# Nanobody design against a Capnocytophaga canimorsus prolyl isomerase

The target was peptidyl-prolyl cis-trans isomerase from Capnocytophaga canimorsus.

Target sequence: MNTYVDSEHGFKYHYIRQNPEATYTAKFGDIVTYTYGITNLEGKTIYEITPTPLVYYVDKEELFYGLRTALKILKENETARFFFPSEIAFGYHGDKNKIGSNQPIIVEVTVLKIEKEEKSTSENQQ

Starting nanobody, numbered sequentially rather than by an antibody scheme: QVQLQESGGGLVQAGGSLRLSCVASGRTLSKYQSVWFRQAPGKERKFVAAIRRRATIYAESVKGRFTISRDNAKNTVHLQMNSLKPEDTAVYYCHSYDPGPFEQYWGKGTQVTVSS

Folding the sequences together gives this model.
């Protein structure tokens, strides 16, 4: 039985796999390793689950708002299915490929690893 | 049209090293994630290592032994394989992935055989 969570960001999600031993969620500048796939609301595949882990530098790279937010909600080794209305996804313009104008989507996301950003050593050359 | 060509495979004794290369045409690898996969006989293709921008990802079985890198001037990705073990024996595939249009590009593979 899936338990849906109402986010504060205008979408719902439910966990497929939770990791109760984890407590950390990604922060600005952290490096998240993840996979995802996208279906429409009827469950038809738009994009298959990625065949390889992907890397996201949190808030240092662009992703559509829903995915960007999902990667800061999930803890390491968690999987969830997110129901994004179009304004949380690709909005009026779509993604200029398989996701059209104002199309809501379902995104299944797995976070495999979260690496905290290490601070640079001093750049003082003099 | 995207093409990926692997090289550098061969036969090596356990404990030895090999350096694999994957040269790409039709795509600038620095703008995408580049990946090495391997497939042992009778087994599923398994993730080995990936590089995106400056970040690298390794399968646990190869951490500390394998290093992925990219030479942007030659549009080439490398896999330095050290401390090789017989269980590393596989065909190694270069892979380039585009999450937008969900396009996958694979090389034809290069055989790595590690003898005990």
């Amino acid at each position: 039985m899936n338990t849906y969570v109402d986010s504060e960001h205008g979408f719902k999600y439910h966990y497929i796999r939770q990791n109760p031993e984890a407590t950390y969620t990604a922060k600005f500048g952290d490096i998240v390793t993840y996979t995802y796939g996208i279906t429409n609301l009827e469950g038809k595949t738009i994009y298959e689950i990625t065949p390889t882990p992907l890397v996201y530098y949190v808030d240092k790279e662009e992703l559509f708002y829903g995915l960007r937010t999902a990667l800061k909600i999930l803890k390491e080794n968690e999987t969830a299915r997110f129901f994004f209305p179009s304004e949380i996804a690709f909005g009026y313009h779509g993604d200029k490929n398989k996701i059209g104008s104002n199309q809501p989507i379902i995104v299944e996301v797995t976070v495999l690893k979260i690496e905290k950003e290490e601070k640079s050593t001093s750049e003082n050359q003099q | 049209q995207v093409q990926l060509q692997e090289s550098g495979g061969g036969l090596v004794q356990a404990g030895g090293s090999l350096r694999l290369s994957c040269v790409a045409s039709g795509r600038t690898l620095s703008k995408y994630q580049s990946v090495w996969f391997r497939q042992a006989p009778g087994k599923e293709r398994k993730f080995v290592a990936a590089i995106r921008r400056r970040a690298t990802i390794y399968a646990e079985s190869v951490k500390g032994r394998f290093t992925i890198s990219r030479d942007n001037a030659k549009n080439t990705v490398h896999l330095q394989m050290n401390s090789l073990k017989p269980e590393d024996t596989a065909v190694y595939y270069c892979h380039s992935y585009d999450p937008g249009p969900f396009e996958q590009y694979w090389g034809k593979g290069t055989q790595v055989t590690v003898s005990s």

All structures and effects on binding were computed by a prediction model, and none was measured.

Round 1. R53T in the binder's CDR2, with P99V and P101A in CDR3, scored below the starting design. Neither version could be placed reliably on the target, so no contacts explained the difference. The starting design remained the incumbent.

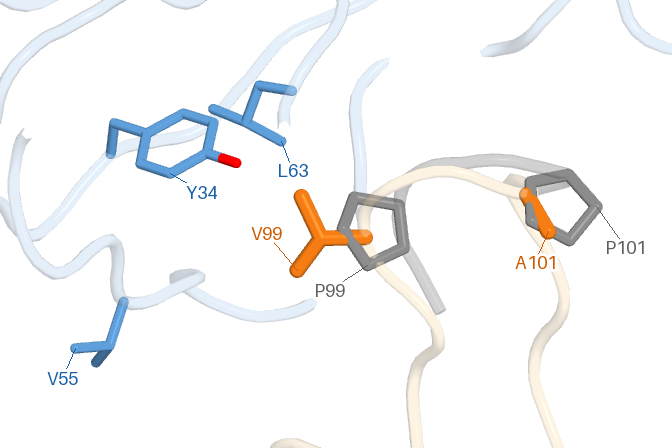
P99V and P101A near target Y34, V55 and L63, with the old binder laid onto the new pose (old side chains gray, new ones orange, target residues blue). These views use one predicted model apiece and draw its polar contacts as dashes; the description keeps to bonds found in a majority of the models.

Round 2. A55V in CDR2 scored above the starting design and became the incumbent. The binder now took a defined position, with the new valine against target I31 and V55. Its two extra methyl groups probably filled out a hydrophobic contact that alanine was too small to make well.

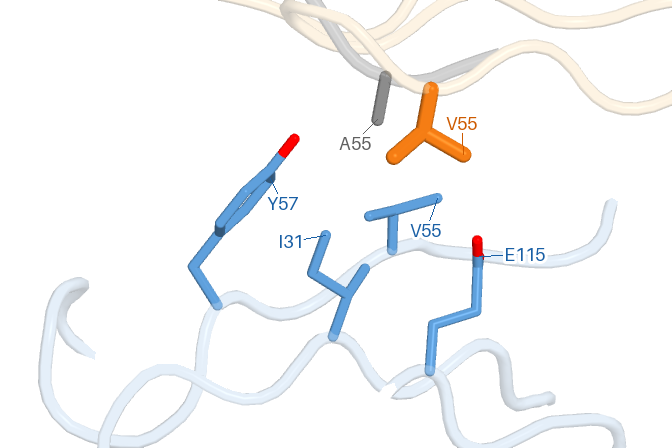
A55V with target I31, V55, Y57 and E115.

Round 3. Y97F in CDR3 scored level with the incumbent and was not kept. Like tyrosine, phenylalanine lay against target L54. It also reached target T50, while binder P99 gained contact with target Y36. The hydroxyl seemed dispensable in this background.

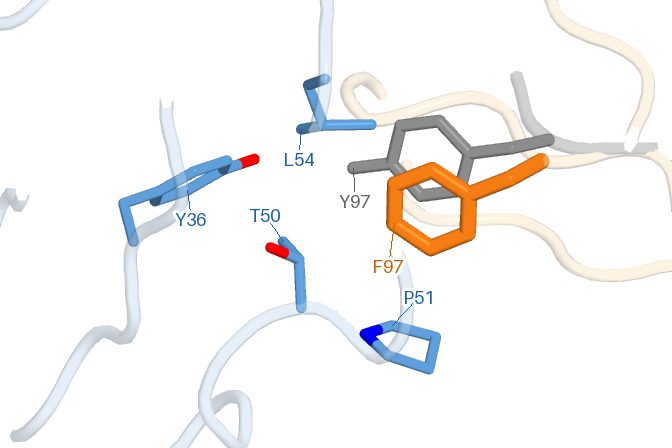
Y97F with target Y36, T50, P51 and L54.

Round 4. Combining V35S in CDR1 with R54Y and V55E in CDR2 put the score far below the incumbent's, and no reliable pose remained. Binder V35 had rested on target T52, and binder R54 had only grazed target Y57. Placing a charged glutamate against hydrophobic target I31 and V55 was a plausible cause, but that mutation was not tested alone.

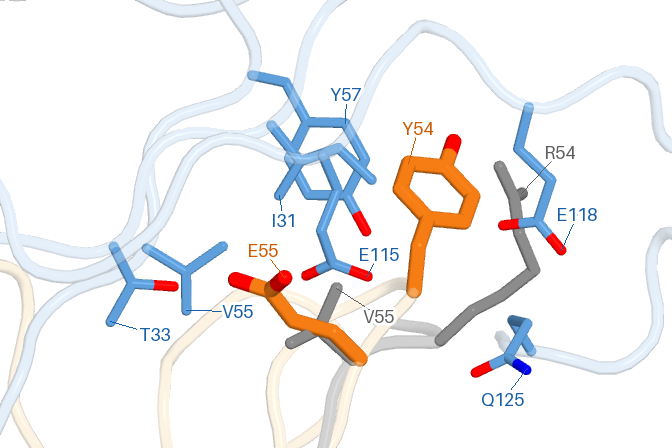
V55E and R54Y laid onto the earlier design's pose, near target I31, T33, V55 and Y57.

Round 5. Q33V in CDR1 scored far below the incumbent. The glutamine had hydrogen-bonded to the backbone of target P53 and V55 and leaned on target L54. Valine's shorter, nonpolar side chain cannot make such bonds, which probably explained why the binder lost its defined position.

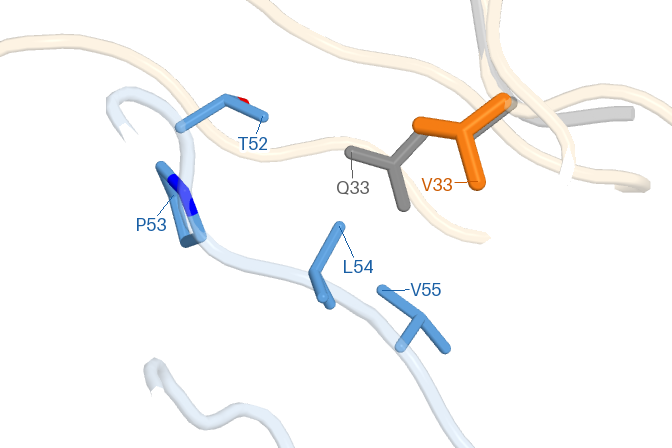
Q33V laid onto the earlier design's pose, near target T52, P53, L54 and V55.

Round 6. With I57Y in CDR2, the design scored far below the incumbent. Isoleucine had sat against the ring of target P53, whereas the tyrosine variant had no dependable pose. The larger aromatic side chain may have fitted that spot poorly.

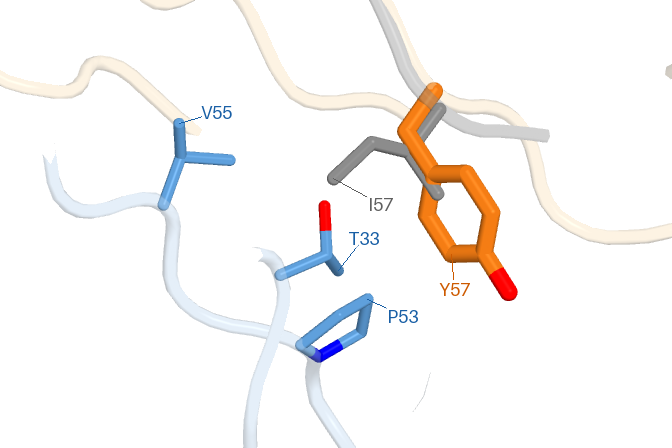
I57Y with target T33, P53 and V55.

Round 7. R52I and R53K in CDR2, with F102L in CDR3, scored far below the incumbent and left the pose uncertain. Both arginines had formed salt bridges with target E61, with binder R52 also touching target V55 and binder R53 touching target Y57. Binder F102 had met target Y47. Weaker polar pairing with the glutamate was one possible cause, though the three effects could not be separated.

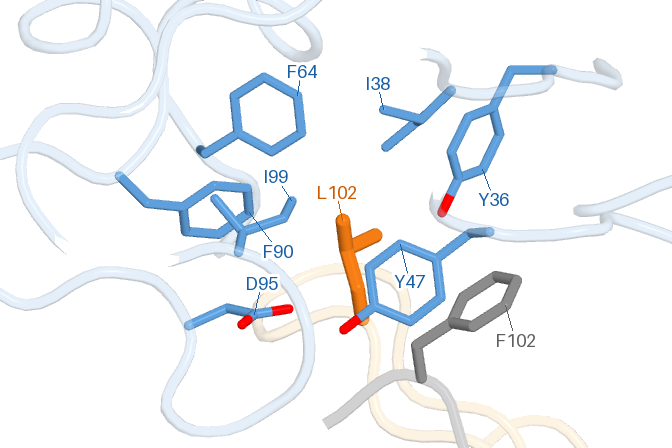
F102L with target Y36, I38, Y47, F90 and D95.

Round 8. Y97A scored far below the incumbent. It removed the ring that had covered target L54, and the binder could no longer be placed with confidence. Since phenylalanine had been tolerated, the position appeared to depend on the ring's bulk.

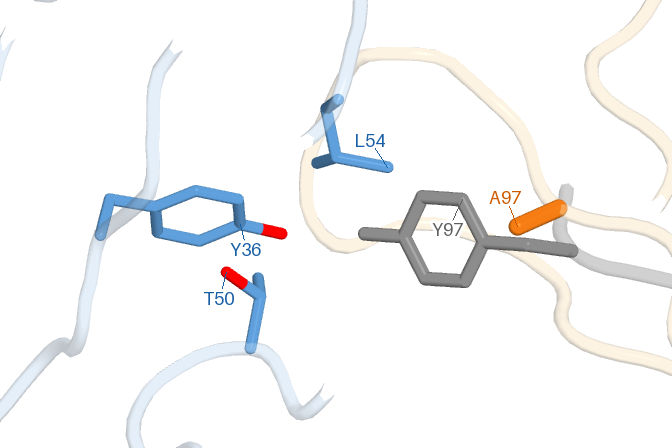
Y97A with target Y36, T50 and L54.

Round 9. The single mutation R53P dropped the score far below the incumbent's. Arginine had paired with target E61 and lain along target Y57, while proline gave no credible pose. Proline both removes the charge and restricts the backbone, so lost contacts or a distorted CDR2 could have been responsible.

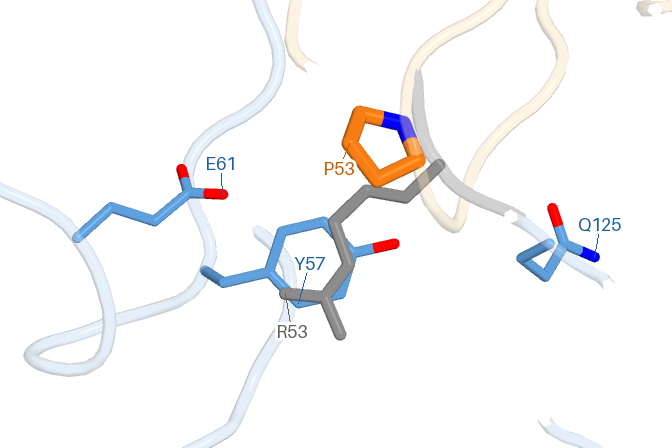
R53P laid onto the earlier design's pose, near target Y57, E61 and Q125.

Round 10. Together, R53F, R54G and F102M scored far below the incumbent, with no settled pose. Phenylalanine could not reproduce binder R53's salt bridge to target E61. Glycine may also have loosened CDR2, and methionine changed the side chain facing target Y47, so no single cause could be assigned.

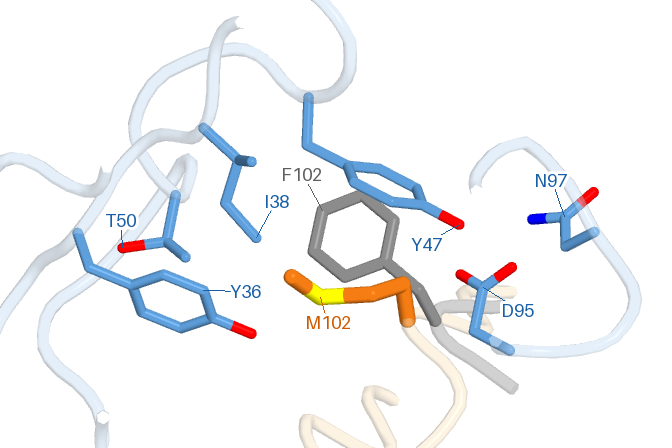
F102M with target Y36, I38, Y47, T50, D95 and N97.

Round 11. A variant carrying R52G, R53K and R54K scored far below the incumbent and had no trustworthy placement. Glycine removed a side chain that had engaged target V55 and E61. The lysines kept their positions positive, which suggested that charge there was not enough to hold the loop against target Y57 and E61.

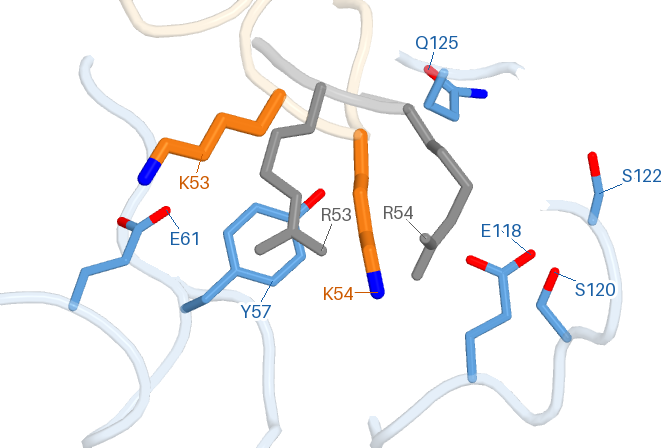
R54K and R53K laid onto the earlier design's pose, near target Y57, E61, E118 and Q125.

Round 12. I57A scored far below the incumbent. Trimming the side chain that had touched target P53 left the pose unresolved. Taken with I57Y, this pointed to a preference for a medium-sized hydrophobic residue.

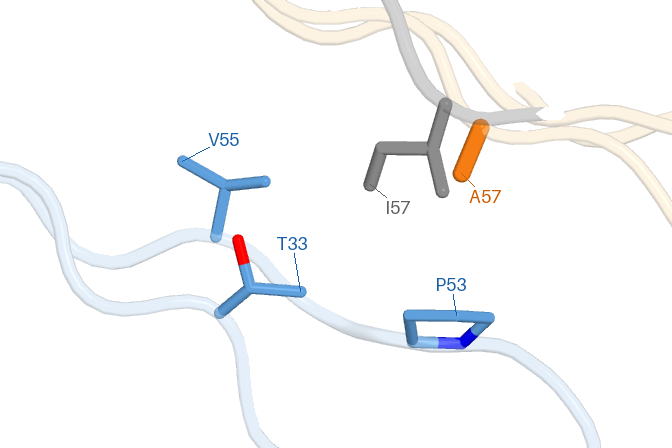
I57A with target T33, P53 and V55.

Round 13. R52H scored above the incumbent and was carried forward with A55V. Histidine kept the contact with target V55, exchanged the salt bridge to target E61 for a hydrogen bond, and added packing against target Y57 and E61. A compact polar ring apparently suited this site better than a long, charged side chain.

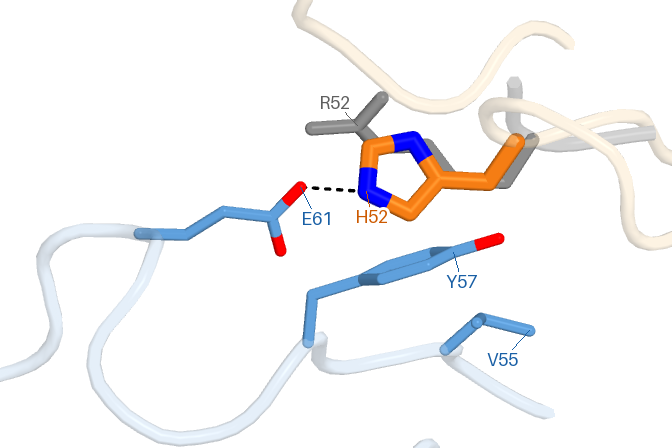
R52H with target V55, Y57 and E61.

Round 14. H52Y, R53W and F102W gave a score far below the new incumbent's, and the pose became unreliable. The mutations replaced both binder partners of target E61. They also enlarged binder F102, which by then sat among target Y36, I38, Y47, F90 and D95. Crowding and the lost salt bridge were both plausible causes.

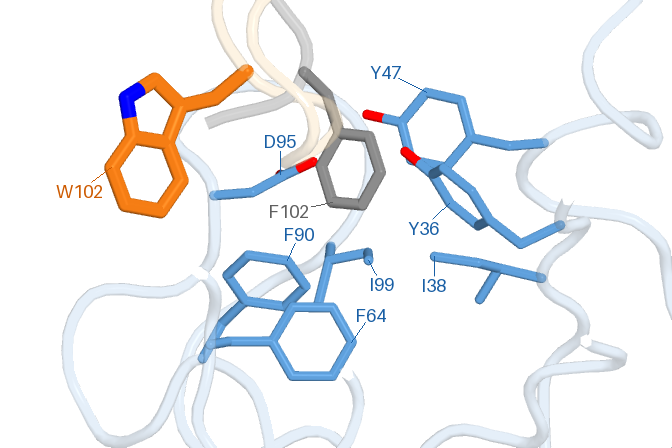
F102W with target Y36, I38, Y47, F90 and D95.

Round 15. The CDR3 mutations P99A, P101N and F102Q scored far above the incumbent, and all three were kept. Binder P99 had made a backbone hydrogen bond to target Y36 and packed against target Y36, L54 and L63, whereas alanine only brushed Y36 and L63. Binder P101 had scarcely reached target D95, and its replacement formed a backbone hydrogen bond with target N97. Binder Q102 lost the contact with target F90 but still lay against target Y36, I38 and Y47, adding hydrogen bonds to Y36 and D95. Elsewhere, binder Y97 gained contact with target Y36, and binder Q104 with target P51. Removing two prolines may have let the loop settle while the amides suited a partly polar surface, but the gain could be credited only to the set.

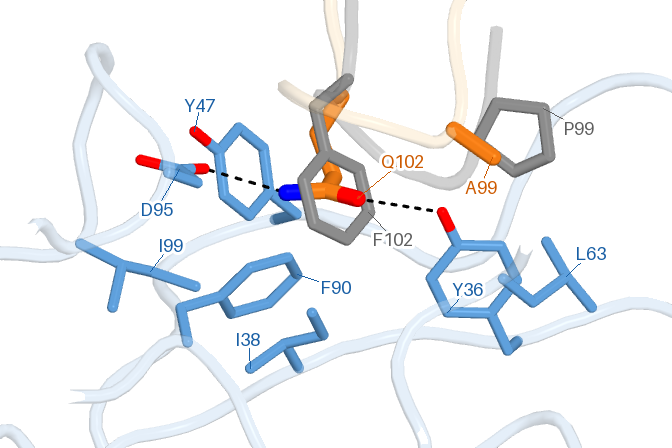
F102Q and P99A with target Y36, I38, Y47, L63, F90 and D95.

Round 16. G100L in CDR3 scored about the same as the incumbent and was not adopted. Glycine had made only glancing contact with target F90 and D95, while leucine lay against target E62 and L63. The contacts did not explain why this extra packing brought no gain.

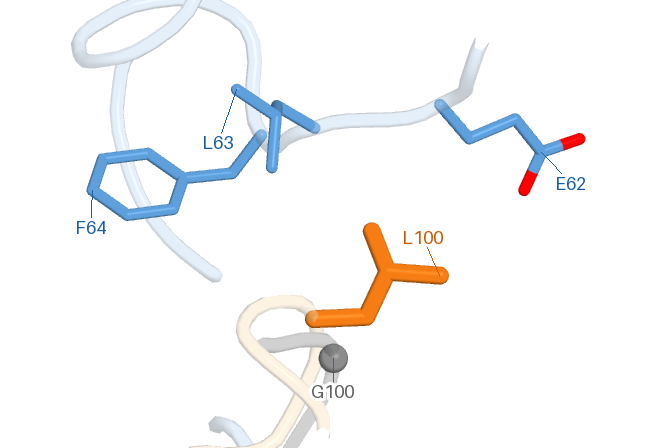
G100L with target E62, L63 and F64.

Round 17. V35S, I57L and G100L together scored level with the incumbent, which stayed in place. Serine kept only a light touch on target T52, binder L57 covered target P53 and V55 as isoleucine had, and binder L100 again met target E62 and L63. Binder A99 gained a backbone hydrogen bond to target Y36, but binder N101 lost its bond to target N97, and binder Q104 left target P51. These changes may have cancelled out. The tolerance of V35S here made it a less likely cause of the drop in round 4.

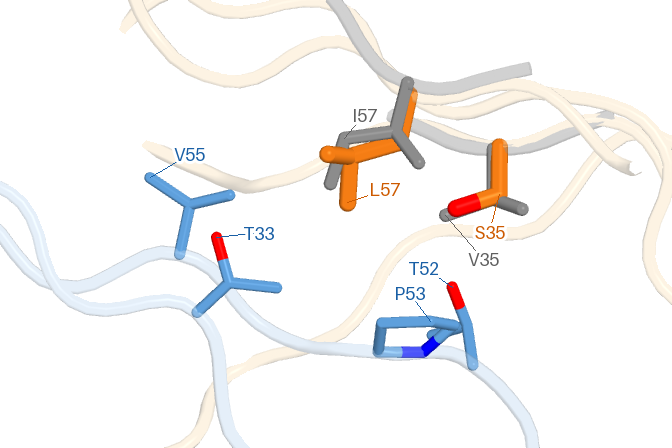
I57L and V35S with target T33, T52, P53 and V55.

The best design was the one from round 15, carrying R52H, A55V, P99A, P101N and F102Q. It scored far above the start and had a confidently predicted interface.

Final sequence: QVQLQESGGGLVQAGGSLRLSCVASGRTLSKYQSVWFRQAPGKERKFVAAIHRRVTIYAESVKGRFTISRDNAKNTVHLQMNSLKPEDTAVYYCHSYDAGNQEQYWGKGTQVTVSS

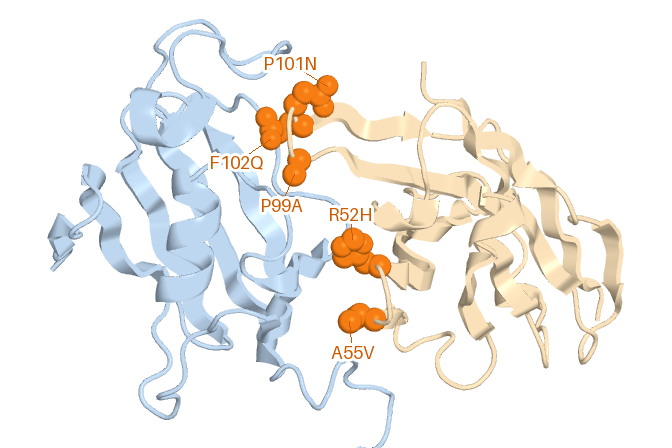
The whole final complex, with the target pale blue, the binder pale orange and the side chains that differ from the start as orange spheres.

The predictions favored a binder that covered the target's stretch from P51 to Y57 and engaged the polar groups nearby. In CDR2, that meant valine at 55 against target I31, V55 and Y57, and isoleucine or leucine at 57 against target P53 and V55. Target E61 was best served by a hydrogen bond from binder H52 and a salt bridge from binder R53. Binder Q33 supplied hydrogen bonds to the target's backbone, and an aromatic ring at binder position 97 covered target L54. Binder framework residues F37 and F47 lay along target P51 to P53, though neither was varied.

In CDR3, the predictions favored A99, N101 and Q102 as a group, with hydrogen bonds to target Y36, D95 and N97, while added bulk at binder position 100 offered no advantage. The single binder mutations to avoid were Q33V, R53P, I57A, I57Y and Y97A. Every combination that replaced binder R53 also scored below its incumbent, as did those with an acidic residue at 55 or larger aromatics at 52 and 102, although their individual effects remained unresolved.